Varying a minibinder against RuvC

The target was bacterial RuvC, the enzyme that resolves Holliday junctions in DNA.

Target sequence: MSTCPRPEGPSEHRAAKLVSIDPGLRHCGVALFDVPGGGSATLLAAGLPKNPEPQGGELSPSSWASMALAVRGWLQPRLGDESYQLIIEMPRVYAAAHQKGDQNDLIQLSGVVGMLGGYLPNVATRRSVHPRDWKGTLDADAFIERIKQRLDASEHLRVELPSSSALHHNVWDAIGIGLHALGRLTPRKVFPR

Starting design: SIDKMAKDIEHHIANFQKNKKEMLNWQKKELKEITRAAKRGDDKDDVLENLRELKKSVGQFKDGMEEQLGQLEKMLDDLEEEIKRS

Folding the sequences together gives this model.
Amino acid sequence: MSTCPRPEGPSEHRAAKLVSIDPGLRHCGVALFDVPGGGSATLLAAGLPKNPEPQGGELSPSSWASMALAVRGWLQPRLGDESYQLIIEMPRVYAAAHQKGDQNDLIQLSGVVGMLGGYLPNVATRRSVHPRDWKGTLDADAFIERIKQRLDASEHLRVELPSSSALHHNVWDAIGIGLHALGRLTPRKVFPR
Amino acid sequence: SIDKMAKDIEHHIANFQKNKKEMLNWQKKELKEITRAAKRGDDKDDVLENLRELKKSVGQFKDGMEEQLGQLEKMLDDLEEEIKRS
């Protein structure tokens, strides 16, 4: 028995689009890919929807919903009514839960992920990843350079970075999640055969 | 609004300029490395393969630039329609 009801003909044309998300309370990194059945997947767009109503100090379900609706608004003009595969990075569940600040951050991120699951329409399949599953142990700057090396020149031009450089990693992480899911982020010359 | 649309266009131009500069810098760095390898006498097949990849990157860059300019044209068309409505 399927655990998730599927739209009519869920694999009829295969979801030809994939959306990857690096969730956050104030911003979510979002990347959109074209996934043709017989061709190479390509990046169509990437950007950083902003939460218009962030509430960082108190747990606020309305703030989580606001973030999810901003992601939906970013996707809608780019996808219309198309179905897509959805991949979201999950917060680390097994963090050493000992301080209120760490627990509140995890609760807020989990709330945003839950609201994304509820508010994003037309999702054909849902997956989650953890940071270690796709990043490995590379430091953040080296990992962003790997992501850039995996994009072709036209894909590079489709990336929408915010003006604040402190927020660039959210966009690159969303792209990295998608590349990993599509098999485009594997190590190349780093490991001997 | 006209102000919002103008700001979106400015953001598109700024983002396009930044990404274009990064790609040109990467291509220039690749050309330097290819040239050094050729002068060192590295394996010709490897050097030529890297040059072929650089040429492919330039073609993809051309196509990407045309796409981004097309998006700018569309944004300007949308602004024109908004001005007509005002």

All structures and binding changes described here were predicted by computer, not measured.

The 86-residue binder began with two helices against the target. On helix 1, N15 hydrogen-bonded to the target backbone at V159 and L161, and N19 at H156 and V159, while E22 formed a salt bridge with target K148 and M23 rested on A153 and H156. On helix 2, Q60 lay against target D152 and E67 paired with R158. Binder F16, N19, F61 and Q68 gathered around target L157, with Q68 also hydrogen-bonding to its backbone. This design served as the first lead.

Design 1. G64I put a branched side chain on helix 2, where glycine had only grazed target S154 and L157. When it was modeled, the complex was greatly destabilized, and the starting design remained the current lead. The variant had no reliable placement on the target, perhaps because this close approach left no room for isoleucine.

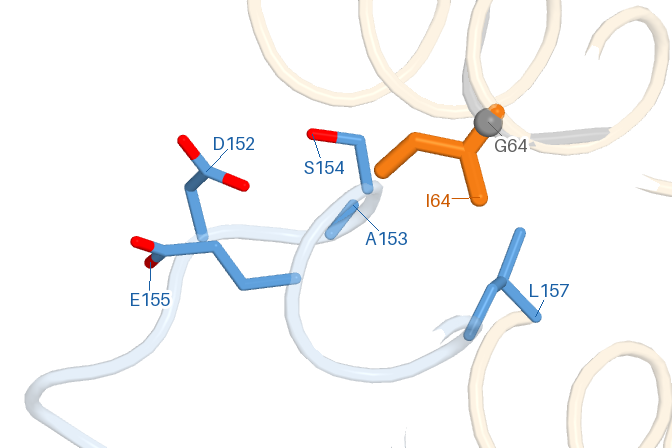
G64I overlaid on the earlier pose near target S154 and L157, with the old residue gray, the new one orange and target residues blue. The close-ups each come from a single predicted structure, whose polar contacts are dashed; the text goes by what most predictions agree on, which may be fewer bonds.

Design 2. N19H and F61W changed two binder residues that touched target L157, with N19 also bonding to the backbone of H156 and V159. The computed verdict was a heavy loss, and neither was kept. No convincing binding mode emerged. Lost hydrogen bonds or crowding by the larger rings could have been responsible, but the two mutations could not be judged separately.

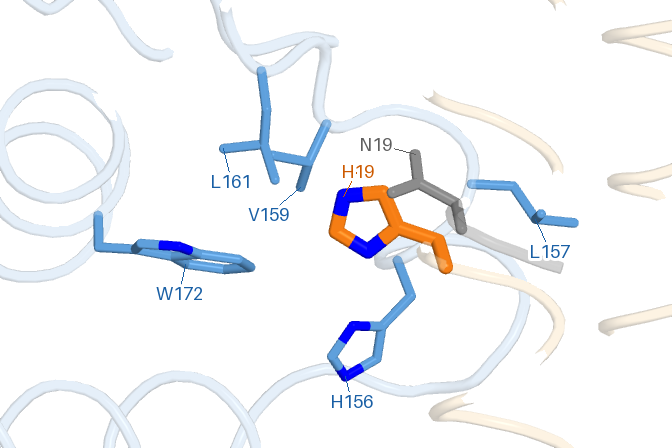
N19H beside target H156, L157, V159 and L161.

Design 3. E30D shortened an acidic side chain on helix 1 that had no lasting target contact. Predicted affinity went up, and this became the current lead. D30 formed a salt bridge with target R193, suggesting that the shorter chain placed its charge better. Elsewhere, binder W26 settled against target K148 and H156, and N19 gained a hydrogen bond to the L157 backbone while Q68 lost its own.

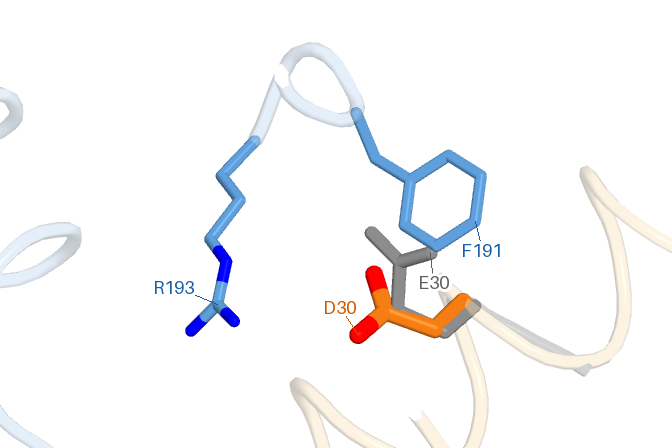
E30D with target F191 and R193.

Design 4. K20V replaced a helix 1 lysine that merely brushed target L157. With valine installed, the design was predicted to be a roughly equivalent binder, so the current lead stood. Valine touched L157 just as lightly, and binder F16 lost its packing there. Position 20 seemed to contribute little with either side chain.

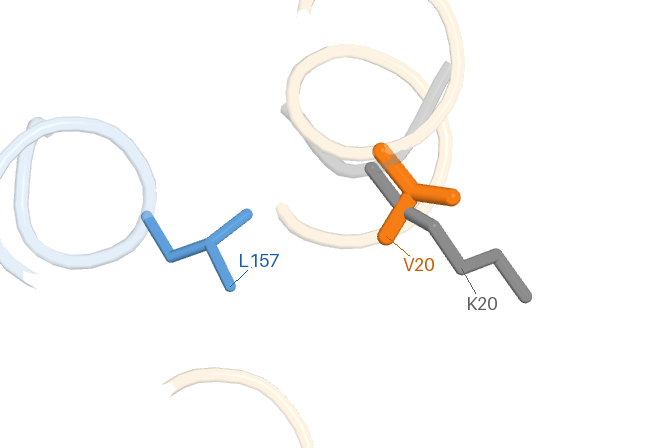
K20V next to target L157.

Design 5. F61R exchanged the helix 2 ring resting on target L157 for a positively charged side chain. The modeled complex was severely destabilized, and F61 stayed. The binder could not be placed with confidence, probably because burying a charge against leucine was a poor substitute for nonpolar packing.

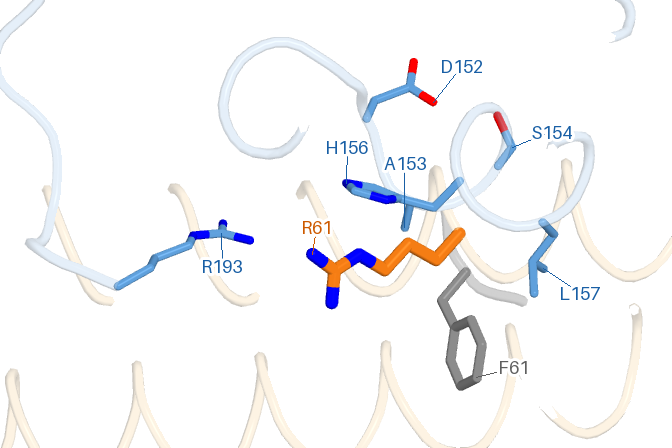
F61R overlaid on the earlier pose near target A153, H156 and L157.

Design 6. W26D put a small acid in place of the helix 1 tryptophan lying against target K148 and H156. The prediction came back as a large loss, and the mutation was dropped. D26 made no persistent target contact. Although aspartate can pair with lysine, it was probably too short and polar to cover this surface.

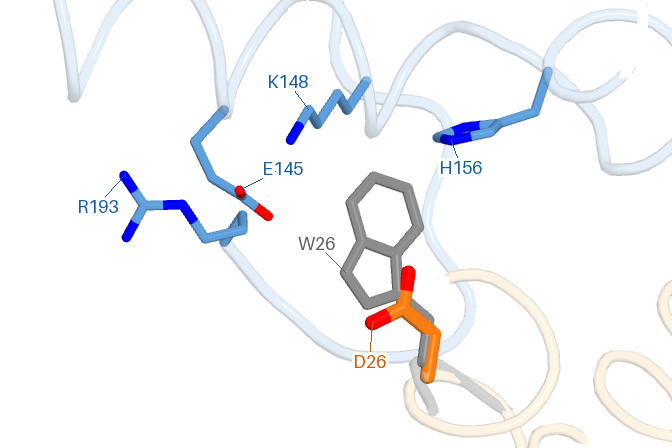
W26D with target E145, K148, H156 and R193.

Design 7. N15Y introduced an aromatic ring on helix 1, where asparagine had hydrogen-bonded to the target backbone at V159 and L161. Computed affinity rose, and N15Y joined E30D in the current lead. Y15 packed against target V159 and E160. Binder N19 gained packing on H156, E33 on F191 and M65 on L157, while the N19 bond to L157 and the W26 contact with H156 disappeared. The broader packing apparently outweighed the hydrogen bonds given up.

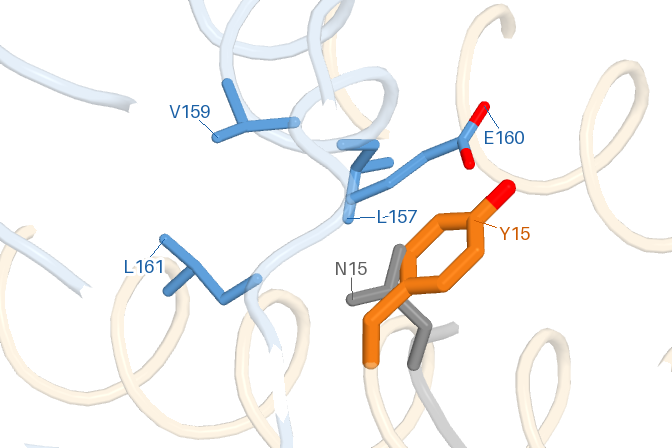
N15Y beside target V159, E160 and L161.

Design 8. N19S shortened the helix 1 residue that bonded to the target backbone at H156 and V159 and touched H156 and L157. With serine in place, the design was expected to be a far inferior binder, and N19 was retained. No dependable pose was found. An asparagine amide can donate and accept hydrogen bonds through separate atoms, and a lone hydroxyl probably could not span the same backbone sites.

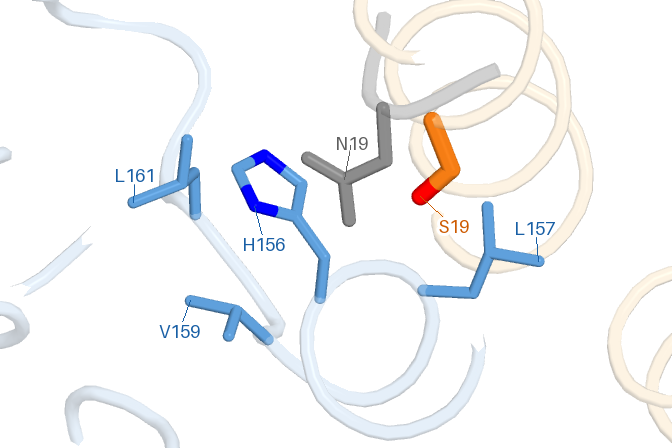
N19S overlaid on the earlier pose near target H156, L157 and V159.

Design 9. Q60F placed a rigid ring on helix 2, where glutamine lay against target D152 and A153. When this was modeled, the complex became much less stable, leaving the current lead unchanged. The binder's position was uncertain. Phenylalanine may have been too bulky and nonpolar for a site beside an aspartate.

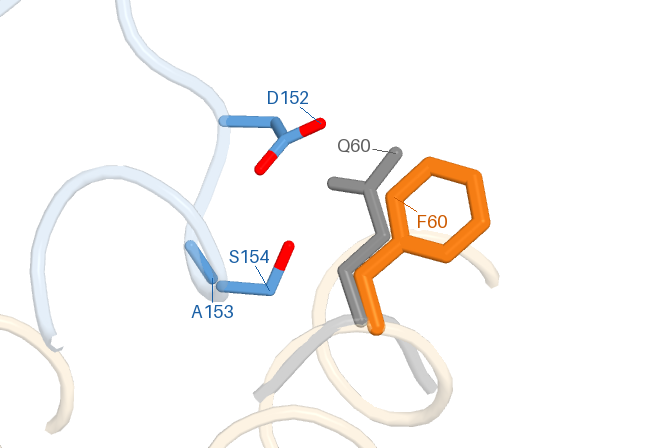
Q60F overlaid on the earlier pose near target D152, A153 and S154.

Design 10. G64M gave a long, flexible side chain to the helix 2 position that skimmed target S154 and L157. The predicted verdict was a steep loss, so glycine stayed. As with isoleucine, no trustworthy complex resulted. That both branched and flexible residues fared badly suggested a simple shortage of space.

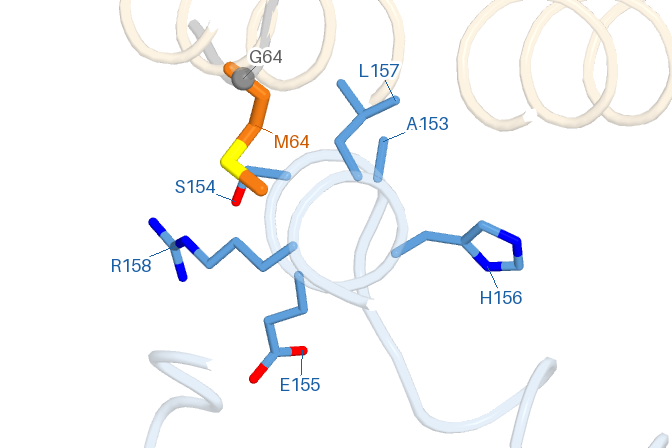
G64M overlaid on the earlier pose near target S154, L157 and R158.

Design 11. W26D was made again, now in the lead carrying Y15, where the tryptophan contacted target E145 and K148. Predicted affinity fell sharply, and the current lead held. This time the whole binder lacked a well-defined placement. Lost packing was again a likely cause, possibly compounded by repulsion from target E145.

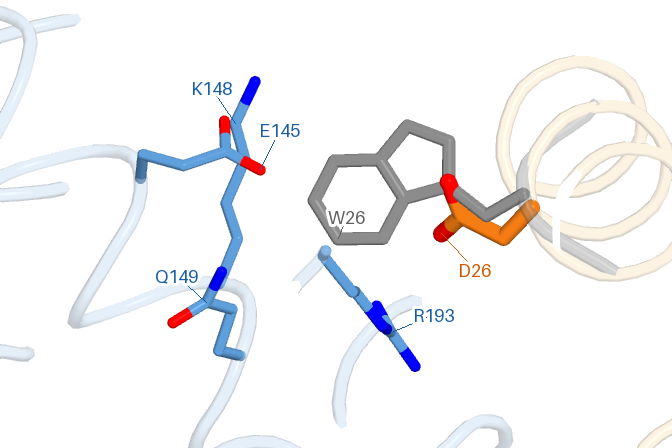
W26D overlaid on the earlier pose near target E145, K148 and Q149.

Design 12. Y15L swapped the helix 1 ring on target V159 and E160 for a smaller aliphatic group. With leucine installed, the design was predicted to bind far more weakly, and Y15 was kept. L15 touched target E160 and L161 instead, while binder N19 lost its bond to the H156 backbone and M65 left L157. Hydrophobicity alone seemed insufficient, and the tyrosine's shape may have helped seat the neighboring contacts.

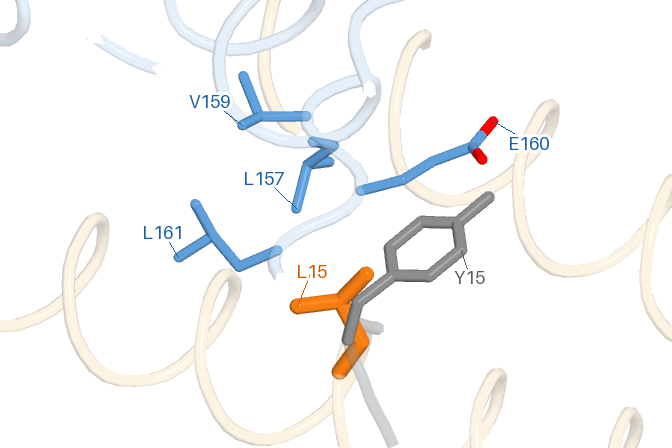
Y15L beside target V159, E160 and L161.

Design 13. E33S trimmed a helix 1 glutamate that leaned on target F191. In the model, the complex was strongly destabilized, so E33 remained. No credible pose was obtained, and the loss of that peripheral contact did not readily explain so large an effect.

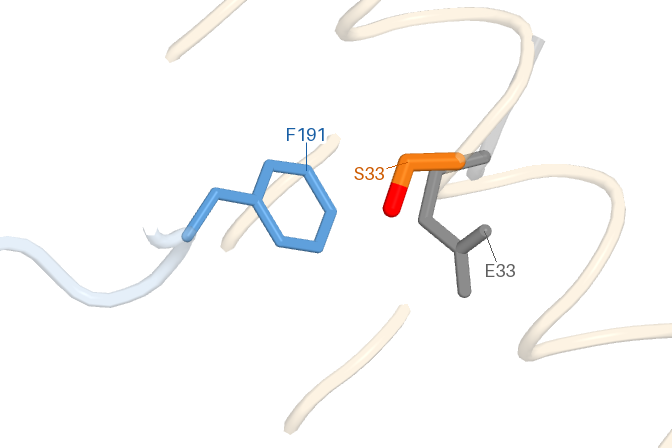
E33S overlaid on the earlier pose near target F191.

Design 14. E67K reversed the charge of the helix 2 residue that formed a salt bridge with target R158. The computed result was a major loss, and the mutation was discarded. The variant found no clear seat on the target, plausibly because attraction to the arginine had turned into repulsion.

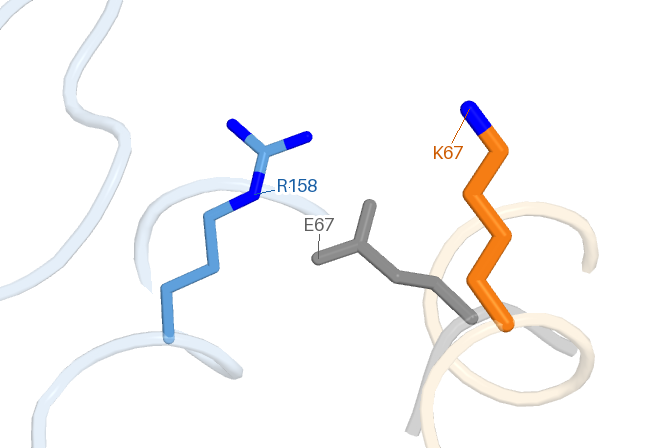
E67K overlaid on the earlier pose near target R158.

Design 15. M23V put a short, branched residue on helix 1, where methionine rested on target A153 and H156. Predicted affinity increased, and the current lead now carried N15Y, M23V and E30D. Valine touched the same two target residues, so the contacts did not explain the gain. A compact side chain may have fitted with less loss of flexibility.

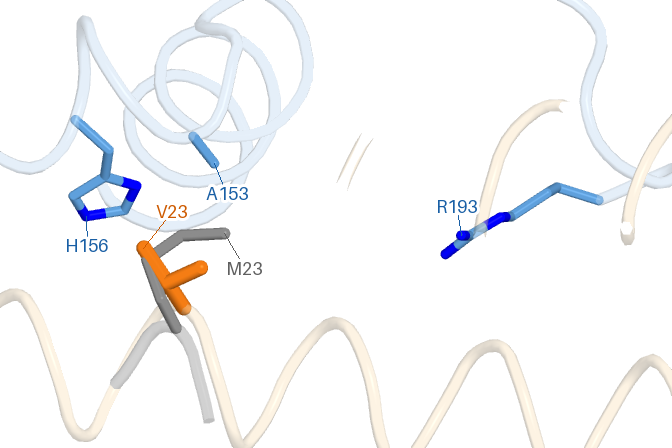
M23V with target A153 and H156.

Design 16. W26F reduced the helix 1 ring that now lay on target Q149, while N50D added a charge on helix 2, where asparagine touched target F191. The predicted verdict was about neutral, and neither was carried forward. F26 contacted target E145, K148, Q149 and H156, whereas D50 had no stable partner. A gain at one site may have offset a loss at the other, or both may have mattered little.

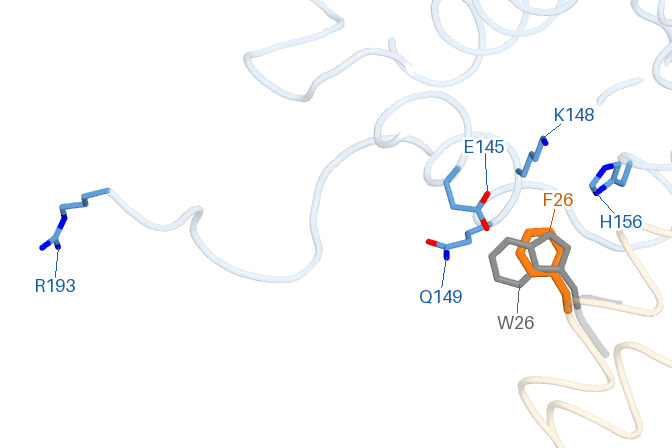
W26F among target E145, K148, Q149 and H156.

Design 17. W26M replaced the helix 1 tryptophan on target Q149, and Q60S shortened the helix 2 glutamine on target D152. Computed affinity improved, and both entered the current lead. M26 packed against target K148 and Q149, while S60 hydrogen-bonded to the backbone of A153 and S154 and to the S154 side chain. Adaptable nonpolar packing and close polar bonds could each have helped, but neither mutation was tested alone.

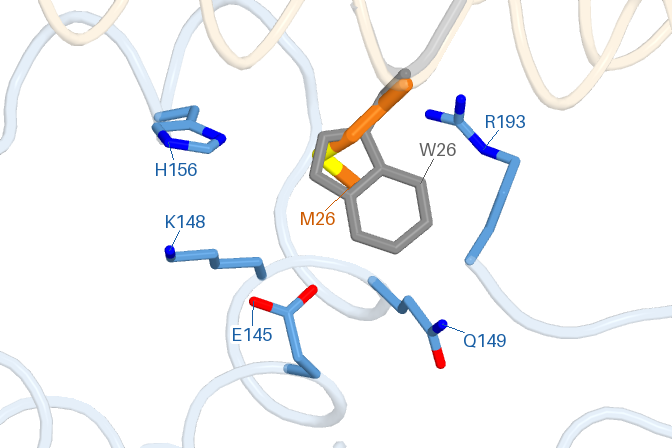
W26M among target E145, K148, Q149 and H156.

Design 17 was the best overall, with predicted binding far better than that of the start. It carried N15Y, M23V, W26M, E30D and Q60S.

Final design: SIDKMAKDIEHHIAYFQKNKKEVLNMQKKDLKEITRAAKRGDDKDDVLENLRELKKSVGSFKDGMEEQLGQLEKMLDDLEEEIKRS

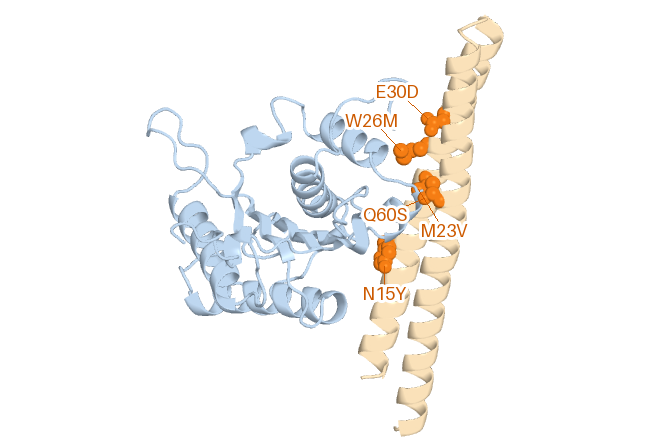
The final complex, with the target pale blue, the binder pale orange and side chains that differ from the start shown as orange spheres.

The predictions favored a binder that enclosed target L157, here with F16, N19, F61, M65 and Q68, and hydrogen-bonded to the nearby backbone through N19 and Q68. Along helix 1, they preferred tyrosine at 15 against target V159 to L161, and compact valine at 23 against A153 and H156. Position 26 suited a sizable nonpolar residue near target K148 and Q149, and the best combination paired methionine there with a small, polar serine at 60 facing target A153 and S154. Around this core, binder acids E22, D30 and E67 met target K148, R193 and R158, respectively, while binder K18 and N50 added packing.

The predictions argued against filling the space at binder G64, shortening N19 or E33 to serine, or placing leucine at 15 or phenylalanine at 60. Charge was favored where it had an opposite partner to pair with, and disfavored as aspartate at the packing position 26, arginine at 61 against target L157, or lysine at 67 facing target R158.